User: How does this 90-residue minibinder sit on its target, a DUF4279 domain-containing protein?

Starting design: MITLNIKIKPSDNDNALKAEIDQPPPEGIEELVAPIESVEKLENGILKLKLVIFDQALARYKGDKPEVEIEVKESDVEKGSASVELEVDL

Target: MNKTKVKVEFVIVGDEFNPGLVTEKLQINPNEYWVKGDDIKGRNIKRKDSCWIIGTEYEESSDINNQIIKVLNKIQDKKSNLCELGEYFNLEYILLIIINIEENEKPAIYFENEVIQFMNDIKGKIDIDLYIF

Predicted starting complex, target first:
Amino acid sequence: MNKTKVKVEFVIVGDEFNPGLVTEKLQINPNEYWVKGDDIKGRNIKRKDSCWIIGTEYEESSDINNQIIKVLNKIQDKKSNLCELGEYFNLEYILLIIINIEENEKPAIYFENEVIQFMNDIKGKIDIDLYIF
Amino acid sequence: MITLNIKIKPSDNDNALKAEIDQPPPEGIEELVAPIESVEKLENGILKLKLVIFDQALARYKGDKPEVEIEVKESDVEKGSASVELEVDL
């Protein structure tokens, strides 16, 4: 049983863009979205920006690429649409990799050329949140 | 502002340390976690720990994850009595 879990998300961030337009343009339903100013349920705080998010759940993993490829497969043919949306709405694109290490079980962490090229082409960034429990 | 009780104990596998939140998450918080970011051994058997305490279901970016510093006695960790009460703004 591998206690270490990996979650990978492709996150679209902007000030006041409409996530519904992203859904329509990409033809992908997001796992999660919000707009700036939305209430966070059960908390007395509001969202500071707007987001549109697809990704995996937390999965037992020994290699981050097992989750990266699931996300990339969903968006790899959407590059031109992402470039257009990003320029028009001033969006940021983030491939967010969350690694929750348990029992010192370290996954393989490396990037294939395909994901590097894709993120560069859309002017996005890769963000790794590594936590040791 | 909420009050959390954090227990510091040895990890099972390699002389590392583990922080455990010794209570259920407060209302409105789904995945309260407290990973240890660093441990520094000070003089006189004091350990200085940097914790990151946040709701992992909400935080998406590096800036959403506040850091907290605590000090515990190494001997208390060995005895299983190392505990700290913290006030955090989540």
């Amino acid at each position: 049983m591998n206690k270490t879990k990996v979650k990978v998300e492709f996150v679209i961030v902007g000030d006041e863009f409409n996530p519904g337009l992203v859904t329509e343009k990409l033809q992908i339903n997001p796992n999660e979205y919000w707009v700036k100013g939305d209430d966070i349920k059960g908390r007395n705080i509001k969202r500071k920006d707007s987001c549109w998010i697809i990704g995996t759940e937390y999965e037992e993993s020994s290699d981050i690429n097992n989750q990266i490829i699931k996300v990339l497969n969903k968006i790899q043919d959407k590059k031109s649409n992402l470039c257009e949306l990003g320029e028009y709405f001033n969006l940021e694109y983030i491939l967010l990799i969350i690694i929750n290490i348990e029992e010192n079980e370290k996954p393989a962490i490396y990037f294939e050329n395909e994901v590097i090229q894709f993120m560069n082409d859309i002017k996005g960034k890769i963000d790794i949140d590594l936590y040791i429990f | 502002m909420i009050t959390l009780n954090i227990k510091i104990k040895p990890s099972d596998n390699d002389n590392a340390l583990k922080a455990e939140i010794d209570q259920p998450p407060p209302e409105g918080i789904e995945e309260l976690v407290a990973p240890i970011e660093s441990v520094e051994k000070l003089e006189n058997g004091i350990l200085k720990l940097k914790l990151v305490i946040f709701d992992q279901a909400l935080a998406r970016y590096k800036g959403d994850k506040p850091e907290v510093e605590i000090e515990v006695k190494e001997s208390d960790v060995e005895k299983g009595s190392a505990s700290v009460e913290l006030e955090v703004d989540l």

Advisor: It uses mainly its loops and first helix. Binder Lys18, Val33, Pro35, Phe54 and Lys65 gather around the target's Tyr131 and Phe133, and Lys65 also pairs with target Asp129. From the helix, Gln56 hydrogen-bonds to target Tyr58 and Asn100, while Arg60 forms salt bridges with target Glu9 and Glu32. The binder loop holding Asp12, Asn13 and Asp14 lies beside target Glu103 and Asn104. All these complexes are computed models, and every binding outcome is predicted, not measured.

User: What does the loop edit p.Phe54Val do?

Advisor: The candidate scores above the start and becomes the parent, the design that edits are made on and compared with. Valine rests against target Tyr131, as phenylalanine does. Elsewhere, binder Lys18 and Glu31 gain salt bridges to target Glu102 and Lys7, though some other contacts lapse. The smaller side chain may let the binder settle differently.

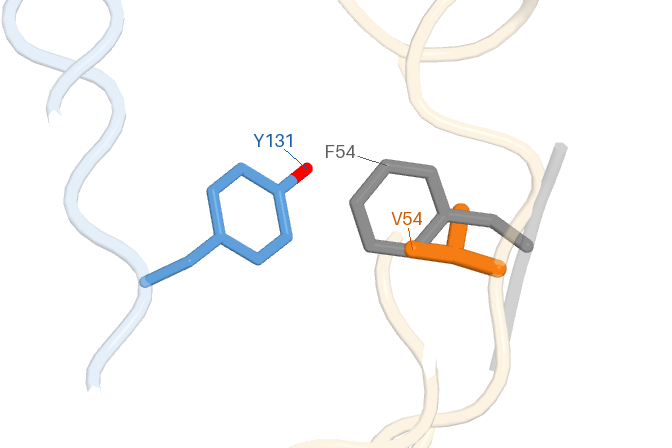
The p.Phe54Val site with target Tyr131, showing the old side chain in gray, the new in orange and the target residue in blue. Here and below, any dashes link polar atoms that lie close in one sampled model; a bond that most other predictions lack is treated as absent in the text.

User: And p.Ile29Phe, also in a loop?

Advisor: Predicted binding is greatly reduced. Either side chain lies against target Arg43, but the salt bridges from binder Lys18 and Glu31 disappear. Accommodating the ring may disturb other parts of the interface.

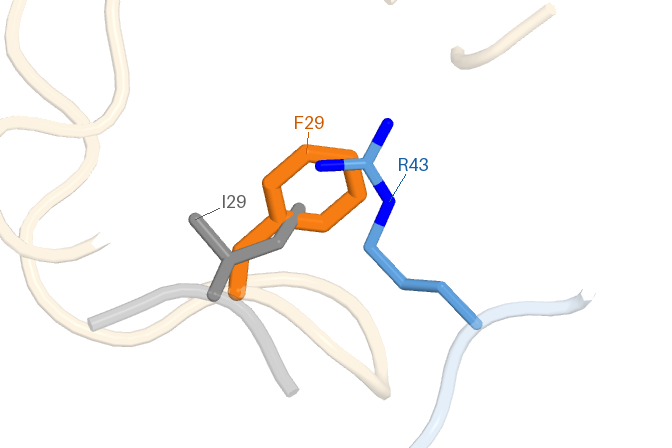
The p.Ile29Phe site beside target Arg43.

User: How does p.Asp14Leu fare?

Advisor: Predicted binding is essentially unchanged, so the parent stays. Aspartate hydrogen-bonds to target Asn104, whereas leucine finds no lasting partner. That bond seems dispensable, or is perhaps offset by a new salt bridge between binder Lys18 and target Glu103.

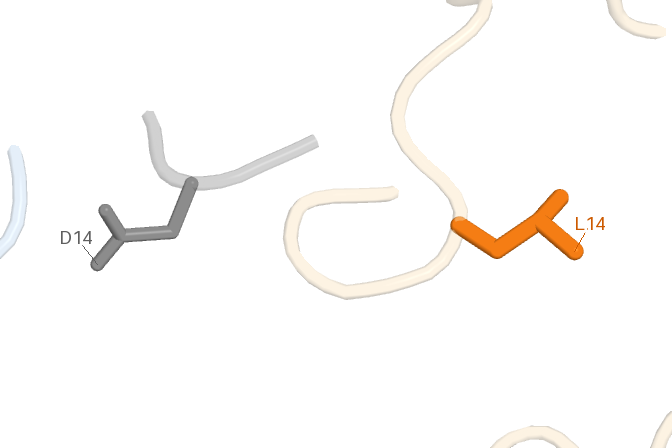
The p.Asp14Leu site, with the old binder superimposed on the new pose.

User: What about p.Val33Ile?

Advisor: It is strongly disfavored by the calculation. In the parent, this loop valine nestles against target Tyr131 and Phe133; with isoleucine, the binder cannot be placed reliably. There may be no room for even one more carbon beside those rings.

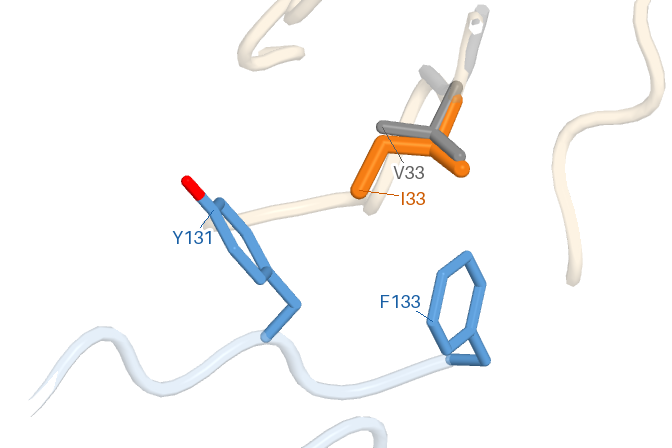
The p.Val33Ile site with target Tyr131 and Phe133.

User: What happens with p.Leu90Asp, at the binder's C-terminus?

Advisor: The predicted effect is strongly negative. Leu90 has a backbone hydrogen bond with target Arg43, and the candidate has no dependable docking arrangement. Aspartate has the same backbone, so that contact alone does not explain the loss.

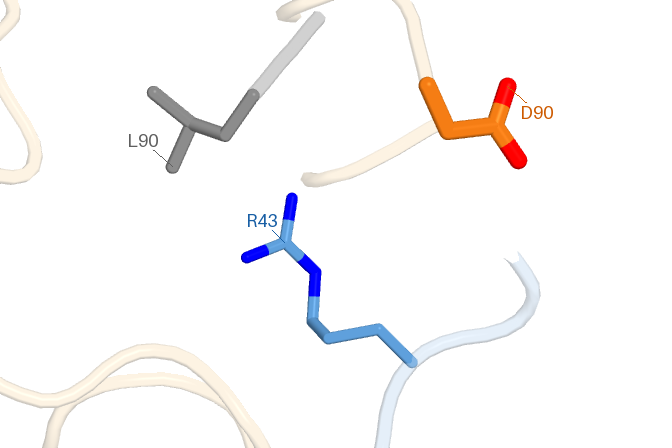
The p.Leu90Asp site and target Arg43, with the candidate superimposed on the parent's pose.

User: And p.Asp14Gly?

Advisor: Predicted binding is improved, and this candidate becomes the parent. Glycine gives up the bond to target Asn104 and only grazes target Glu103. However, binder Ser11 now hydrogen-bonds to Glu103, and binder Asp12 and Asn13 make backbone hydrogen bonds with it. Glycine's flexibility probably lets the loop wrap around that residue, outweighing binder Glu31's lost contacts with target Lys7 and Tyr58.

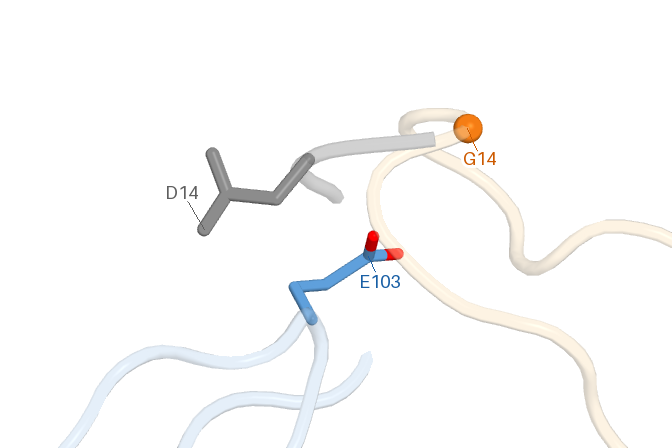
The p.Asp14Gly site and target Glu103, with the old binder overlaid on the new pose.

User: What does p.Asn15Lys do next door?

Advisor: It scores far below the parent. Asn15 leans on target Glu103 and has backbone hydrogen bonds with both Glu103 and Asn104; lysine merely brushes Asn104. A positive charge near a glutamate is apparently no substitute for a closely fitting loop.

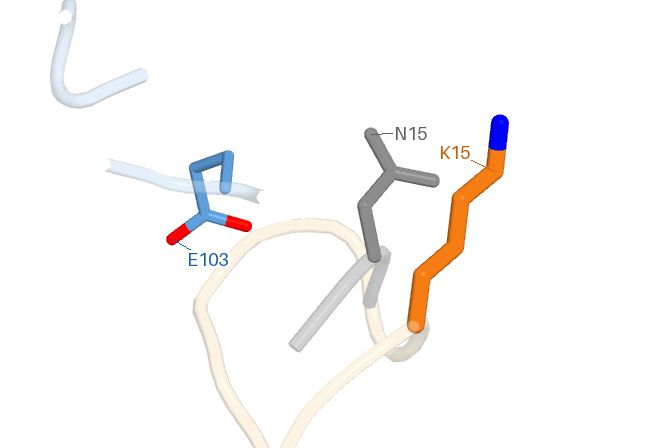
The p.Asn15Lys site beside target Glu103.

User: How about p.Lys65His?

Advisor: The calculation strongly disfavors it. This loop lysine forms a salt bridge with target Asp129 and lies along target Tyr131, while the histidine candidate's placement is uncertain. Shorter and mostly uncharged, histidine probably cannot do both jobs.

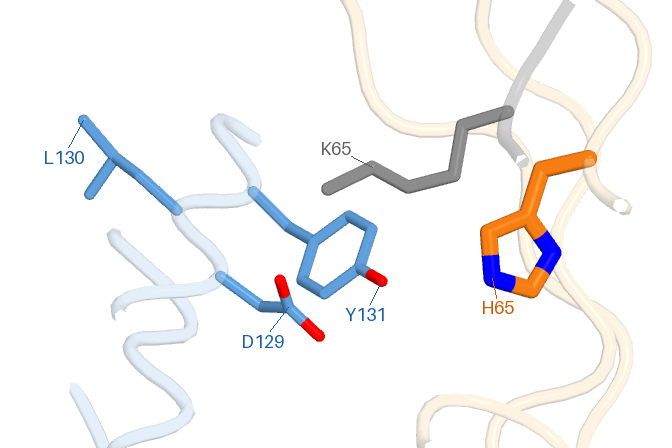
The p.Lys65His site with target Asp129, Leu130 and Tyr131.

User: And p.Glu37Leu, in the binder's third strand?

Advisor: Predicted binding is sharply reduced. Glu37 only skims target Leu130, Tyr131 and Ile132, yet leucine leaves the modeled complex unreliable. Such light contacts do not account for so large an effect.

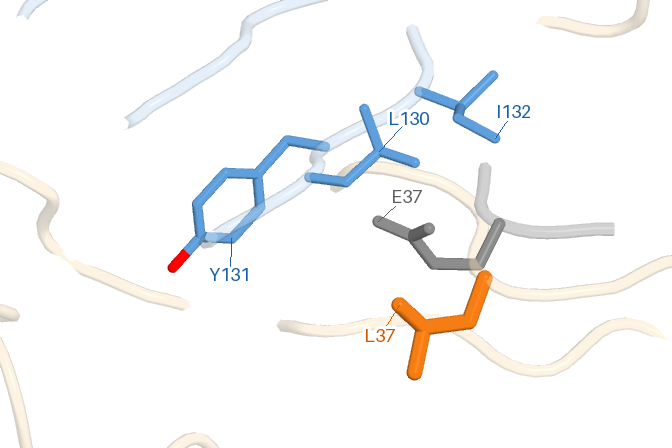
The p.Glu37Leu site with target Leu130, Tyr131 and Ile132.

User: What about p.Leu58Phe, in the first helix?

Advisor: This candidate scores far below the parent. Leucine lightly touches target Ile40, Arg43, Ile45 and Arg47. Phenylalanine presses against them all, but binder Ile29 loses its contact with Arg43. The ring may crowd this target loop, so fuller contact need not mean a better fit.

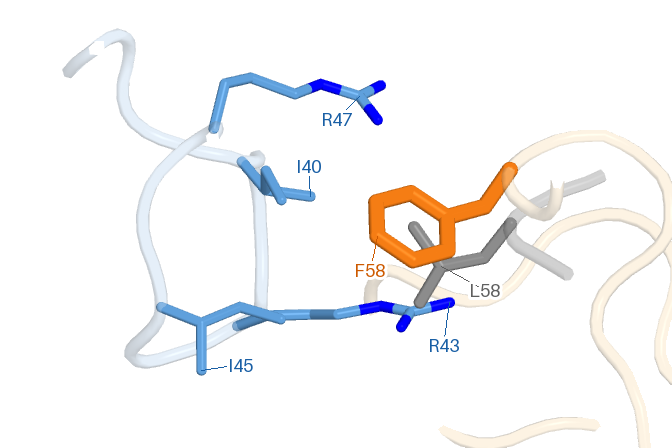
The p.Leu58Phe site among target Ile40, Arg43, Ile45 and Arg47.

User: How does p.Tyr61Arg fare in the same helix?

Advisor: Its predicted effect is large and negative. The parent's tyrosine sits against target Trp34, whereas arginine forms salt bridges with target Asp49 and Glu92. The binder shifts, and its Asn15 loses hold of target Glu103 and Asn104. The new charge pairs may draw it away from a better arrangement.

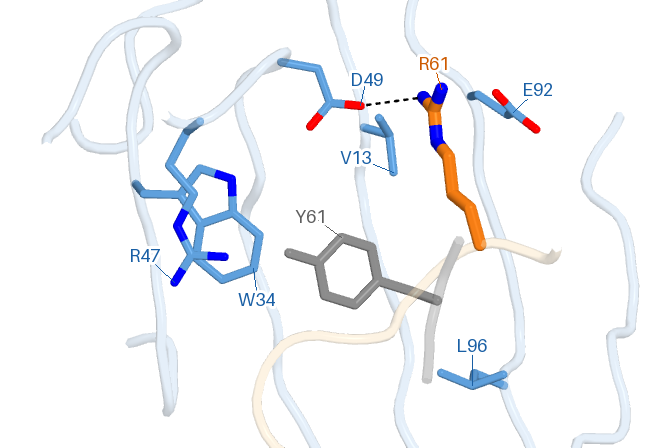
The p.Tyr61Arg site with target residues including Trp34, Asp49 and Glu92.

User: And p.Ile29Trp?

Advisor: It is heavily disfavored by the calculation. Tryptophan keeps isoleucine's contact with target Arg43, but binder Asp55 loses its salt bridge to that arginine, and binder Arg60 leaves target Ile98. Together with the phenylalanine result, this suggests that aromatic side chains are too bulky here.

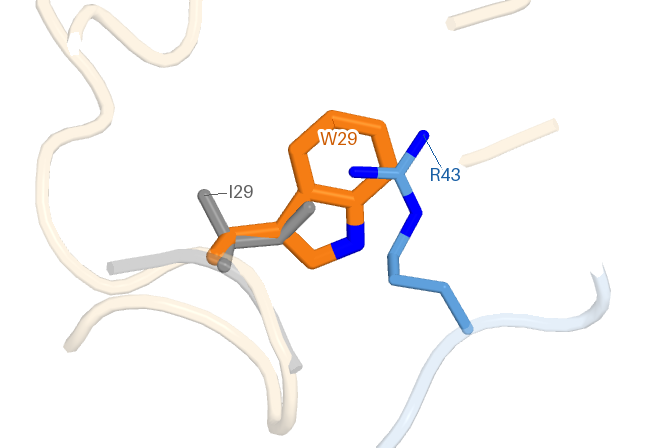
The p.Ile29Trp site beside target Arg43.

User: What does p.Gly14Glu do?

Advisor: Predicted binding is reduced. Glycine's faint contact with target Glu103 gives way to a faint one with Asn104, and binder Ser11, Asp12 and Asn13 lose their hydrogen bonds to Glu103. With aspartate, leucine and glutamate all trailing glycine, backbone freedom seems to matter more than charge.

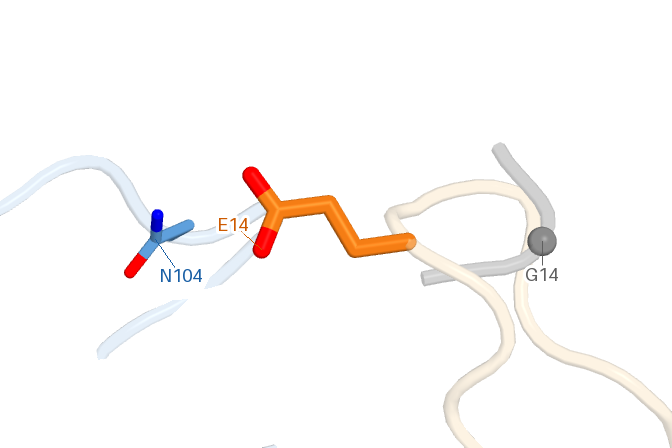
The p.Gly14Glu site and target Asn104, with the old binder overlaid on the new pose.

User: What about p.Lys65Val?

Advisor: It scores far below the parent. No trustworthy pose emerges, and valine has neither lysine's charge for target Asp129 nor its length to lie along target Tyr131. As with histidine, the result points to a need for a long, positive side chain.

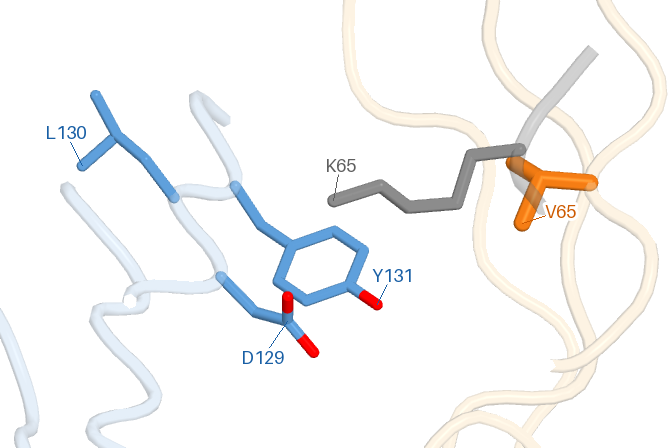
The p.Lys65Val site with target Asp129, Leu130 and Tyr131.

User: And p.Lys62Tyr, in the first helix?

Advisor: The predicted effect is positive, making this the parent. Lysine's salt bridge to target Asp49 is exchanged for a hydrogen bond to target Arg47 and contact with target Lys48. Binder Glu31 and Arg60 gain hydrogen bonds to target Tyr58, although Arg60 parts from target Glu32. A neutral ring with a hydroxyl may suit this largely basic loop better than another positive charge.

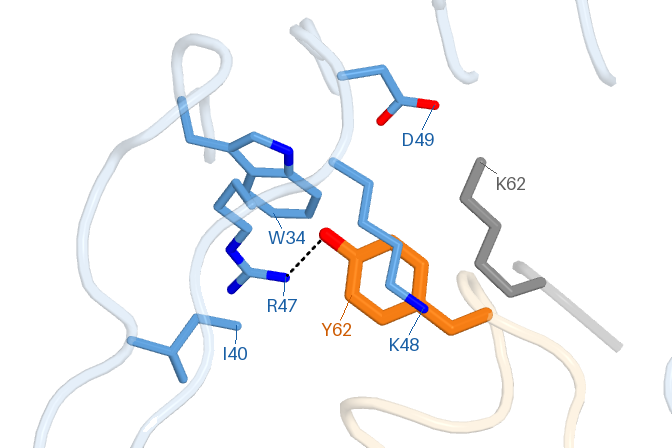
The p.Lys62Tyr site with target residues including Arg47, Lys48 and Asp49.

User: How does p.Gln56Lys fare?

Advisor: Predicted binding is greatly reduced. Lysine keeps glutamine's hydrogen bond to target Asn100 and its contact with Tyr131, even adding a bond to target Tyr58. The cost may lie beyond the helix: binder Asn15 loses target Glu103, binder Pro35 leaves Tyr131, and binder Asp12 nears the like-charged Glu103.

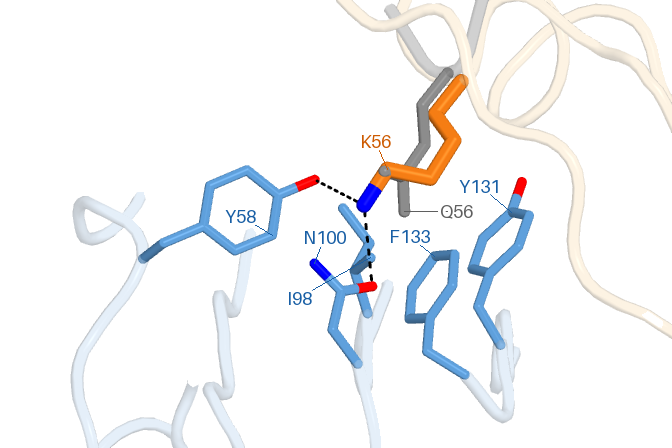
The p.Gln56Lys site with target residues including Tyr58, Asn100 and Tyr131.

User: What happens with p.Ser11Asn?

Advisor: It scores about level with the parent and is not carried forward. Serine hydrogen-bonds to target Glu103, while asparagine simply rests against it. Binder Asn13 gains a hydrogen bond to Glu103 as Asn15 loses one, so the changes in this loop may cancel.

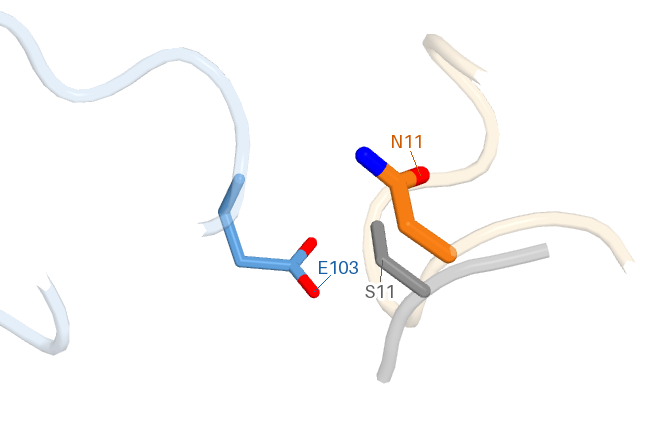
The p.Ser11Asn site beside target Glu103.

User: And p.Asp12Ala?

Advisor: The predicted effect is roughly neutral, and the parent stays. Alanine keeps the backbone hydrogen bond with target Glu103 and adds contact with target Met1. Other contacts come and go, including loss of the backbone pairing between binder Ile36 and target Ile132. The aspartate side chain appears inessential.

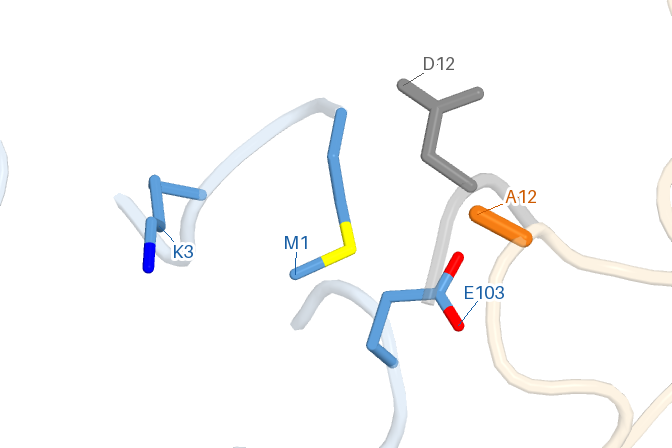
The p.Asp12Ala site with target Met1, Lys3 and Glu103.

User: Which design ranks highest overall?

Advisor: The one carrying p.Asp14Gly/p.Phe54Val/p.Lys62Tyr. Its predicted binding is far better than the starting design's, and its interface is modeled with confidence.

Its sequence: MITLNIKIKPSDNGNALKAEIDQPPPEGIEELVAPIESVEKLENGILKLKLVIVDQALARYYGDKPEVEIEVKESDVEKGSASVELEVDL

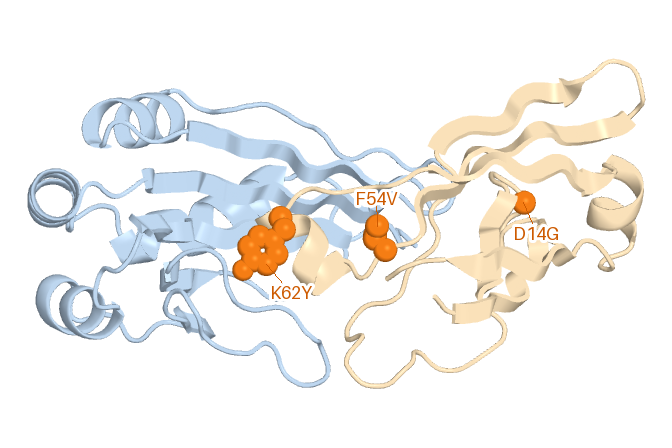
The whole final complex, with the target pale blue, the binder pale orange and the side chains that differ from the start as orange spheres.

User: What does this target want from a binder?

Advisor: The predictions favor a close fit around target Tyr131 and Phe133, with compact binder residues at Val33, Pro35 and Val54. Beside them, they favor neutral Gln56 for hydrogen bonding to target Asn100, and long, positive Lys65 for pairing with target Asp129.

At target Glu103 and Asn104, they favor a loop held largely by backbone hydrogen bonds, with glycine at binder position 14 and asparagine at 15. Binder positions 11 and 12 tolerate the substitutions examined.

In the binder's helix, tyrosines are preferred over the positive residues compared with them: Tyr61 against target Trp34, and Tyr62 against target Arg47 and Lys48. Near target Ile40 and Arg43, the preference is for the binder's aliphatic Leu58 and Ile29.

The predictions argue against aromatic bulk at binder positions 29 and 58, enlarging Val33, or placing lysine at 15 or 56. They also favor keeping binder Glu37 and Leu90, though the contacts do not show why. Above all, they disfavor adding a local contact at the expense of the fit across the rest of the interface.